# A nanobody interface with a DUF2442 protein, residue by residue

Our target is the DUF2442 domain-containing protein from Martelella sp. AD-3.

Target sequence: MVSVGRRVPRLAAVEPREGRKLFVRFDDGREKTVDLAPALESRRLYKPLREDDALFRSFRINEYRNAIEWNDALDFSAMWLEALPPSEFTNDDFHSTMERQDRSEP

Starting nanobody sequence: QVQLVESGGGSVQAGGSLRLSCAASGTISSIFVFGWFRQAPGKEREGVAALLIDLGVAYYADSVKGRFTVSLDNAKNTVYLQMNSLKPEDTALYYCAAGLRPSYDAFLPEEYNYWGQGTQVTVSA

The two are predicted to dock like this:
Amino acid sequence: MVSVGRRVPRLAAVEPREGRKLFVRFDDGREKTVDLAPALESRRLYKPLREDDALFRSFRINEYRNAIEWNDALDFSAMWLEALPPSEFTNDDFHSTMERQDRSEP
Amino acid sequence: QVQLVESGGGSVQAGGSLRLSCAASGTISSIFVFGWFRQAPGKEREGVAALLIDLGVAYYADSVKGRFTVSLDNAKNTVYLQMNSLKPEDTALYYCAAGLRPSYDAFLPEEYNYWGQGTQVTVSA
């Protein structure tokens, strides 16, 4: 839910897949598999998640179900998971630049 | 430490267009999200648009979707808000904001660490 108001997307389930891919189910029933690799590459702070498979796979959904967290220092919000393109459709639909495409739901 | 400077506000008749600019300086590599907010007299500050920098994905308030576009010029470290088909209810002081973490809700002002001083947009009927 990205338009306006007080609701944030909430996570029902997140399960690791191969590499840096995650299966994600939101509490409204939407499901997709996303590839976090491009997002993890964009920032130095995510270096441990790029380099350590066990650490990456150790995430947990937080108490409010609005993010996944690793070791209290790193997180990735449900809003950002919602914004990622489905990896099963195309791995290259994720924009690697700052140019904006409208990812908002109509 | 980040500084944000808005410009481009002004007066326009309904149906017109304006482009707001927000020049960012300082430790801009730490920014995850830019947001545009607005506040009309006597109302609470409301989110208008957000740009998730790493993903290149923009979010818009329902009231402006299809009329406003946010973009980033990486070379100039400047965020733009292109406002088309302006309406009198778009009249407000517009603020640029920058957040230092992936947002849980990009339309909550509390998730933003740095704010510009605002630029006035006035749309006459």

Structures and outcomes alike are computed, not measured, with each change judged by how a model rates the predicted interface.

## The loops facing the target's Trp80 and Arg43

We begin with L52V, in the binder's CDR2, numbering each chain sequentially. Leu52 rests against the target's Trp80. With valine in its place, the mutant is strongly disfavored by the calculation, and it has no reliable placement on the target. Valine is still hydrophobic, but it is shorter and branches closer to the backbone, so it probably cannot reach the tryptophan as leucine does. The starting design remains the current lead.

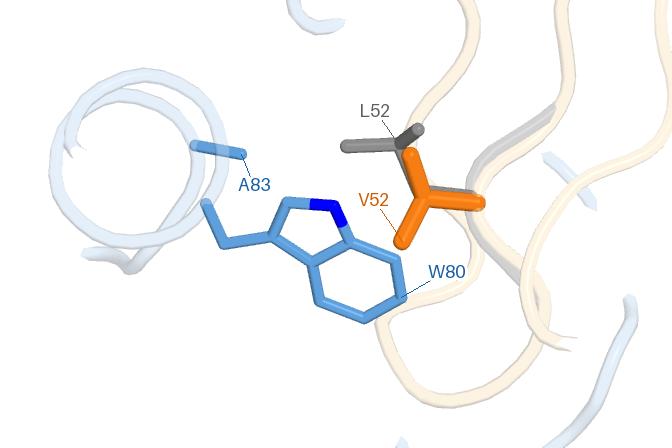
L52V overlaid on the earlier pose, with the old side chain in gray, the new one in orange, and the target's Trp80 and Ala83 in blue. Only one of the repeated predictions is pictured each time, with dashes for its possible hydrogen bonds; only those that persist from model to model count as bonds in the text.

Now take S30P, in CDR1, where Ser30 only grazes the target's Arg43. The calculation is essentially indifferent to this substitution, and we keep the current lead. The pose shifts, but the proline makes the same glancing contact. Trading a hydroxyl for a rigid ring presumably matters little because this side chain sits at the edge of the interface.

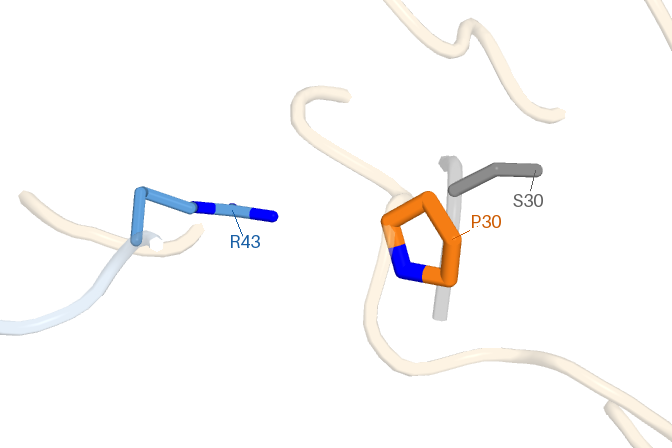
S30P beside the target's Arg43.

Over in CDR3 we have P102V, replacing a proline that lies against the target's Trp80. This mutant is expected to be a much stronger binder, and it becomes the current lead. In a shifted pose, Val102 keeps the Trp80 contact and also touches the target's Ser77. Removing the proline ring may let the loop settle differently, while valine still supplies a compact nonpolar surface. We carry Val102 forward.

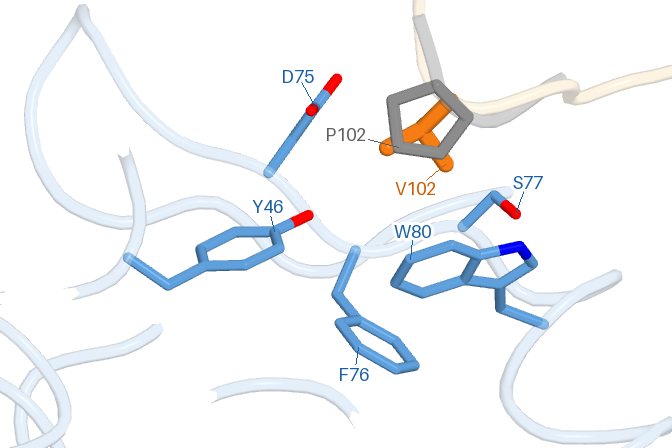
P102V among the target's Tyr46, Asp75, Phe76, Ser77 and Trp80.

The next mutant combines F32Y in CDR1 with Y59N in CDR2. On the target, Arg43, Leu45 and Trp80 meet the binder's Phe32, and Met79 meets its Tyr59. The calculation heavily disfavors the pair. Tyr32 keeps only Arg43, while Asn59 still touches Met79 and hydrogen bonds to its backbone. The pose moves, and the binder's Asp54 and Leu55 lose Trp80, although contacts appear elsewhere, including one from its Val33 to that tryptophan. An added hydroxyl may be awkward in the largely nonpolar surroundings of position 32, but we cannot separate the two substitutions.

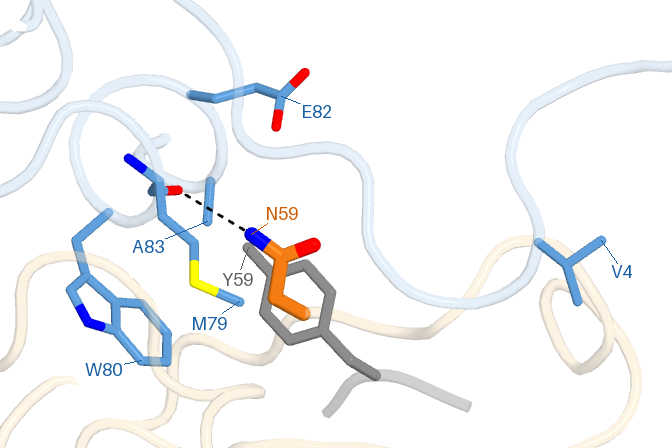
Y59N, one substitution of the pair, near the target's Met79, Trp80, Glu82 and Ala83.

## CDR3 and the strand at the target's Asp75

Consider S29T in CDR1 together with Y104F in CDR3. Ser29 makes a backbone hydrogen bond to the target's Arg43. Tyr104 lies across the target's Asn66, Ala67, Asp75 and Ser77, and hydrogen bonds to Asp75. Here we expect a much weaker binder, and the model finds no dependable pose. Threonine can in principle preserve a backbone bond, whereas phenylalanine has no hydroxyl to offer. That casts suspicion on position 104, though this mutant alone cannot settle the matter.

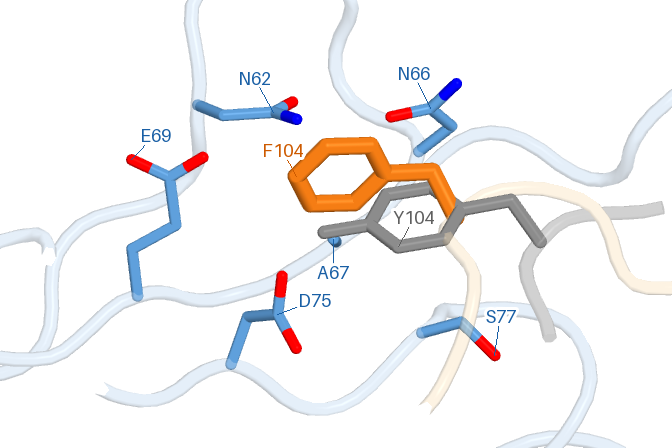
Y104F from the double mutant, with the target's Asn66, Ala67, Glu69, Asp75 and Ser77.

What about Y104F by itself? We start from the same tyrosine, bonded to the target's Asp75, and remove only its hydroxyl. This mutant is strongly disfavored by the calculation. Phe104 still touches Ala67 and Asp75, but the hydrogen bond is gone, along with the Asn66 and Ser77 contacts. The binder shifts, gaining some contacts while its Asp54 and Leu55 leave the target's Trp80. I read the hydroxyl as a likely anchor that positions CDR3 on this polar patch. Tyr104 stays.

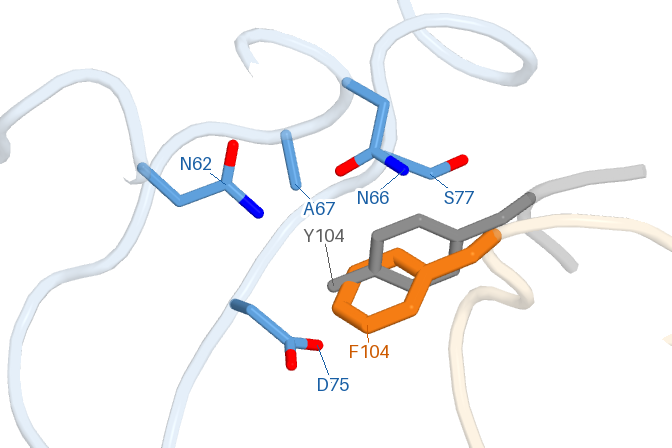
Y104F alone, with the target's Asn66, Ala67, Asp75 and Ser77.

## CDR2, CDR3 and the target's helices

We turn to L55N and Y59K, both in CDR2. Leu55 nestles against the target's Trp80, Ala83 and Leu84, and Tyr59 leans on its Met79. The result is expected to be a far weaker binder, with no trustworthy pose to inspect. Both substitutions put more polar side chains opposite a hydrophobic stretch, where shedding their water would probably be costly. How much each contributes is unknown.

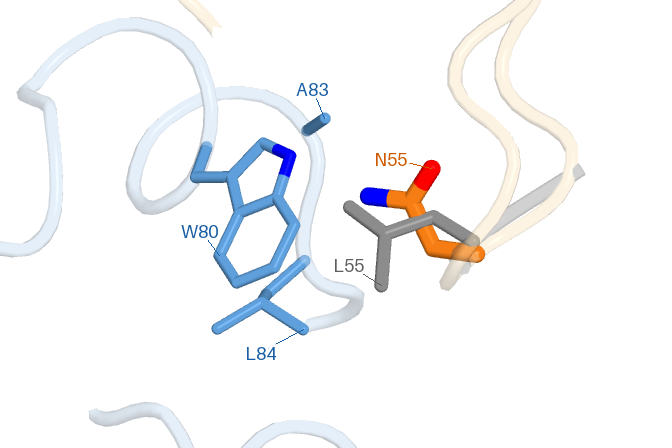
L55N superimposed on the earlier pose, beside the target's Trp80, Ala83 and Leu84.

Next door is D54N. The binder's Asp54 forms a salt bridge with the target's Arg43, hydrogen bonds to its Ser42 and touches its Trp80. The calculation disfavors asparagine by a wide margin, and the binder's placement becomes uncertain. Asparagine has nearly the size and shape of aspartate but is neutral, so the likely loss is the negative charge facing Arg43.

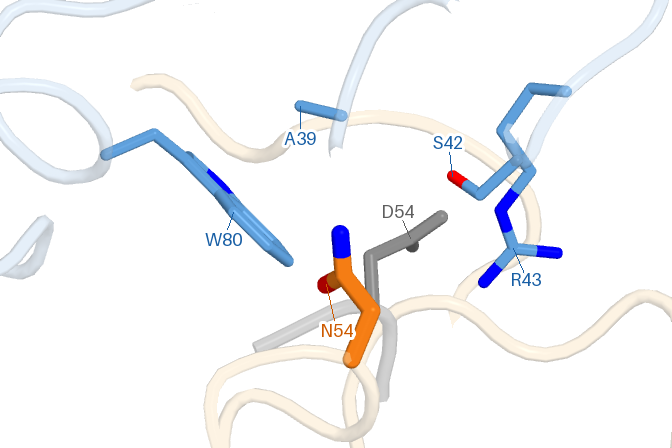
D54N with the target's Ala39, Ser42, Arg43 and Trp80.

Now we pair Y59K in CDR2 with A106P in CDR3. Both original residues, Tyr59 and Ala106, contact the target's Met79. A much weaker binder is expected, and no convincing complex emerges. Lysine brings a charge toward the methionine, and proline restricts the loop's backbone. Either could be responsible, or both.

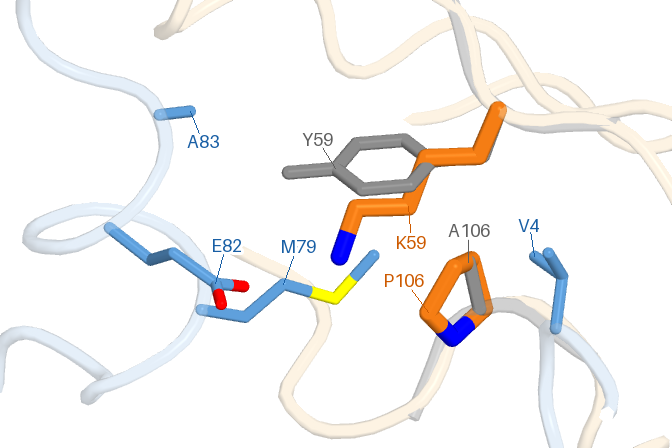
Y59K and A106P overlaid on the earlier pose, near the target's Val4, Met79, Glu82 and Ala83.

Staying in CDR3, we try A106R alone, exchanging the methyl group that touches the target's Met79 for a long, positively charged side chain. Arginine is sharply disfavored by the calculation, so the current lead still carries only P102V. Without a reliable pose we have no new contacts to read, but the space beside Met79 plausibly suits something small and uncharged.

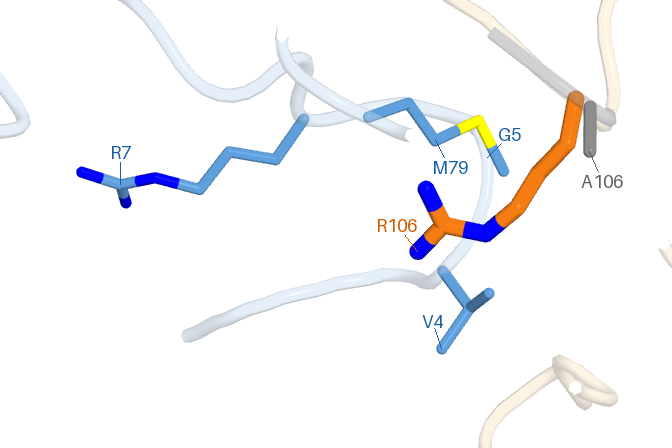
A106R placed on the earlier pose, with the target's Val4, Gly5, Arg7 and Met79.

## Polar and aromatic contacts across the site

That brings us to S103N in CDR3. Ser103 holds the target's Ser77 through a backbone hydrogen bond. This mutant is favored by the calculation and becomes the current lead, carrying Asn103 alongside Val102. The backbone bond survives, and the asparagine adds a hydrogen bond to the target's Trp80. Elsewhere, the binder's Phe32 picks up the target's Tyr46, and the binder's Arg101 forms a salt bridge with Asp75. The amide's extra reach may explain the gain, perhaps helped by those adjustments.

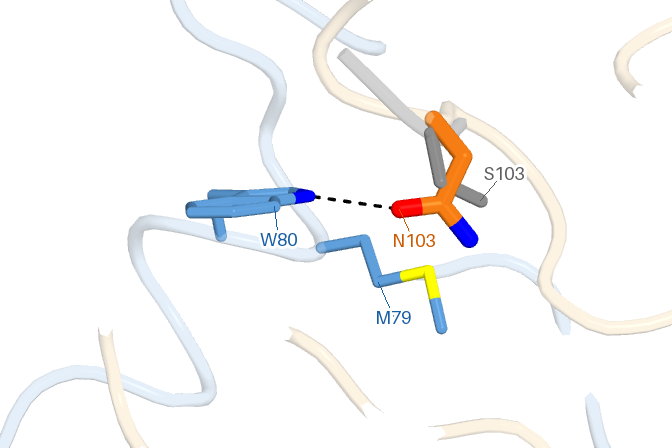
S103N next to the target's Met79 and Trp80.

Back in CDR2, D54E keeps the charge and lengthens the side chain by one carbon. In the current lead, Asp54 has its salt bridge to the target's Arg43 and lies against Trp80. The glutamate mutant is expected to bind much more weakly. The pose shifts, and Glu54 merely touches the target's Ser42, with no salt bridge. Taken with D54N, this suggests that the site needs a negative charge held at aspartate's particular distance from the backbone.

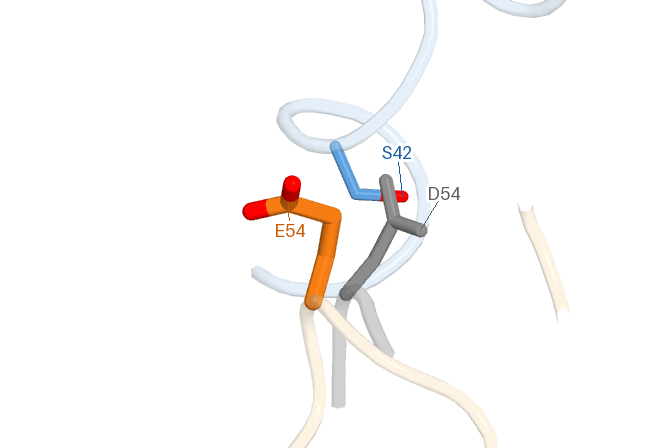
D54E beside the target's Ser42, with the old binder superimposed on the new pose.

Next come F32W in CDR1 and A106T in CDR3, together. Phe32 sits among the target's Arg43, Leu45, Tyr46 and Trp80, while Ala106 meets Met79. The calculation strongly disfavors this mutant. Yet Trp32 and Thr106 touch the very same target residues as their predecessors, so the contacts do not explain the result. Both side chains are larger, but crowding is only a guess.

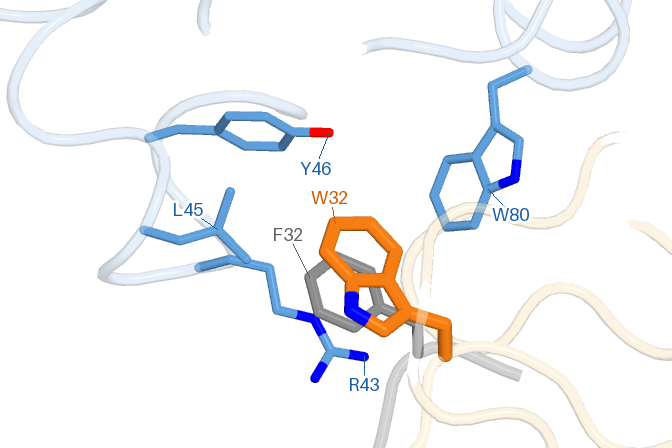
F32W, from the double mutant, among the target's Arg43, Leu45, Tyr46 and Trp80.

With D105V, in CDR3, we put a hydrophobic side chain where an aspartate touches the target's Val8. The expectation is a far weaker binder, and the model cannot place it with confidence. A nonpolar neighbor, then, need not call for a nonpolar partner. Aspartate may support the loop's shape or complement nearby positive charge on the target. We keep Asp105.

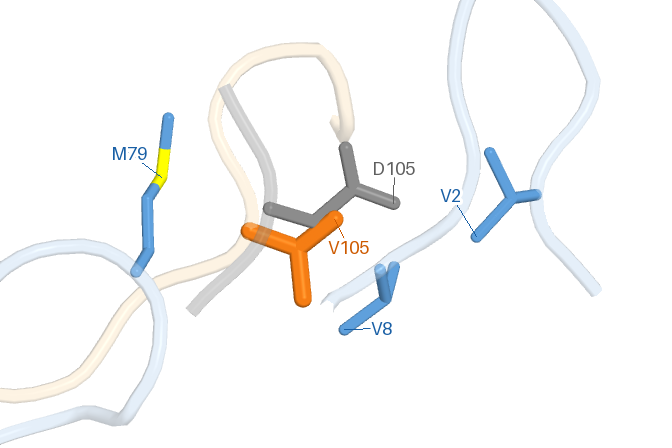
D105V overlaid on the earlier pose, with the target's Val2, Val8 and Met79.

## Around the target's Met79 and Trp80

Here are two CDR2 substitutions, L52F and Y59T. Leu52 contacts the target's Trp80, while Tyr59 touches Met79 and, in the current lead, hydrogen bonds to the target's Glu82. This mutant is expected to be a stronger binder, and both substitutions join the current lead.

Phe52 spreads across the target's Met79, Trp80 and Ala83, whereas Thr59 hardly reaches Met79. The binder's Asp54 gains packing against Arg43 and a hydrogen bond to Tyr46, and its Val102 regains Ser77. In exchange, Phe32 loses the target's Tyr46, Leu55 loses Ala83, and Asn103 gives up its bond to Trp80. The larger ring at 52 may cover the hydrophobic helix better, which would fit the result with the smaller valine. Still, the substitutions arrive together, so the credit belongs to the pair.

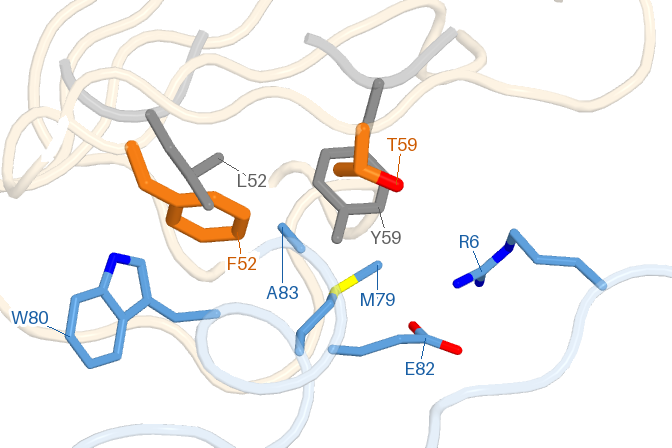
L52F and Y59T with the target's Arg6, Met79, Trp80, Glu82 and Ala83.

Now look at N103M in CDR3. At this stage, Asn103 engages the target only through its backbone hydrogen bond to Ser77. Methionine is heavily disfavored by the calculation. The backbone bond persists, so the contacts offer no explanation. Possibly this part of the loop prefers a short polar residue, such as serine or asparagine, to a long nonpolar one.

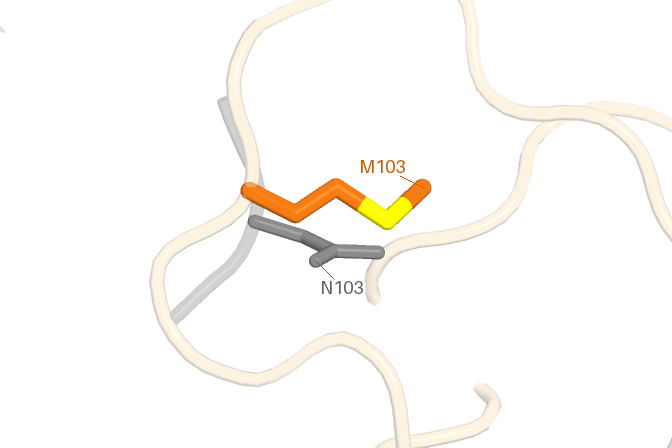
N103M, with no target residue near enough to be drawn.

We then combine D54Y in CDR2 with F107W in CDR3. Asp54 now hydrogen bonds to the target's Ser42 and Tyr46, pairs with Arg43, and meets Trp80 through both packing and a backbone hydrogen bond. Phe107 rests on the target's Arg6 and Met79. This mutant is expected to be a much weaker binder, and its pose is unresolved. Losing the aspartate is a plausible cause, given the other substitutions at 54, but the bulkier ring at 107 may contribute too.

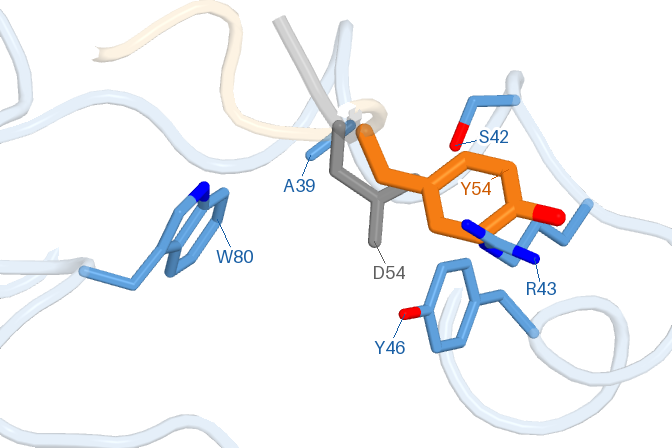
D54Y superimposed on the earlier pose, with the target's Ala39, Ser42, Arg43, Tyr46 and Trp80.

## The interface as a whole

The best design overall carries L52F, Y59T, P102V and S103N. It is expected to be a much stronger binder than the starting nanobody, and its interface is predicted with confidence.

Final sequence: QVQLVESGGGSVQAGGSLRLSCAASGTISSIFVFGWFRQAPGKEREGVAALFIDLGVATYADSVKGRFTVSLDNAKNTVYLQMNSLKPEDTALYYCAAGLRVNYDAFLPEEYNYWGQGTQVTVSA

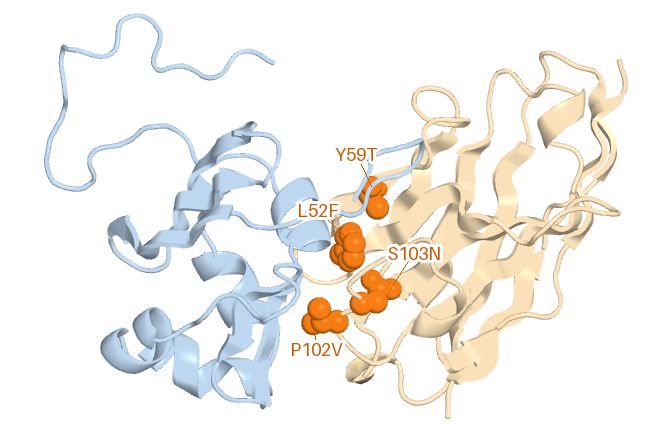
The final complex, with the target in pale blue, the binder in pale orange, and the side chains changed from the start as orange spheres.

So what does this target want? The predictions favor hydrophobic cover for its Met79, Trp80, Ala83 and Leu84, supplied by the binder's Phe52, Leu55, Val57, Ala106 and Phe107, with Phe52 tested only alongside Thr59. They favor aspartate at binder position 54, opposite the target's Arg43, which CDR1 also holds through backbone hydrogen bonds and Phe32. Along the target's strand from Asp75 to Ser77, they favor a compact valine at 102, asparagine at 103, and tyrosine at 104 with its hydroxyl intact. They also favor keeping Asp105, which in the final model forms a salt bridge with the target's Arg6.

The predictions argue against shrinking position 52 to valine, neutralizing or lengthening Asp54, and placing methionine at 103, phenylalanine at 104, valine at 105 or arginine at 106. Larger rings at 32 and 107, asparagine at 55 and lysine at 59 are disfavored only as parts of pairs, so those warnings are less certain. Overall, the calculation favors nonpolar side chains against the target's Trp80 helix, flanked by polar groups of closely matched length and charge.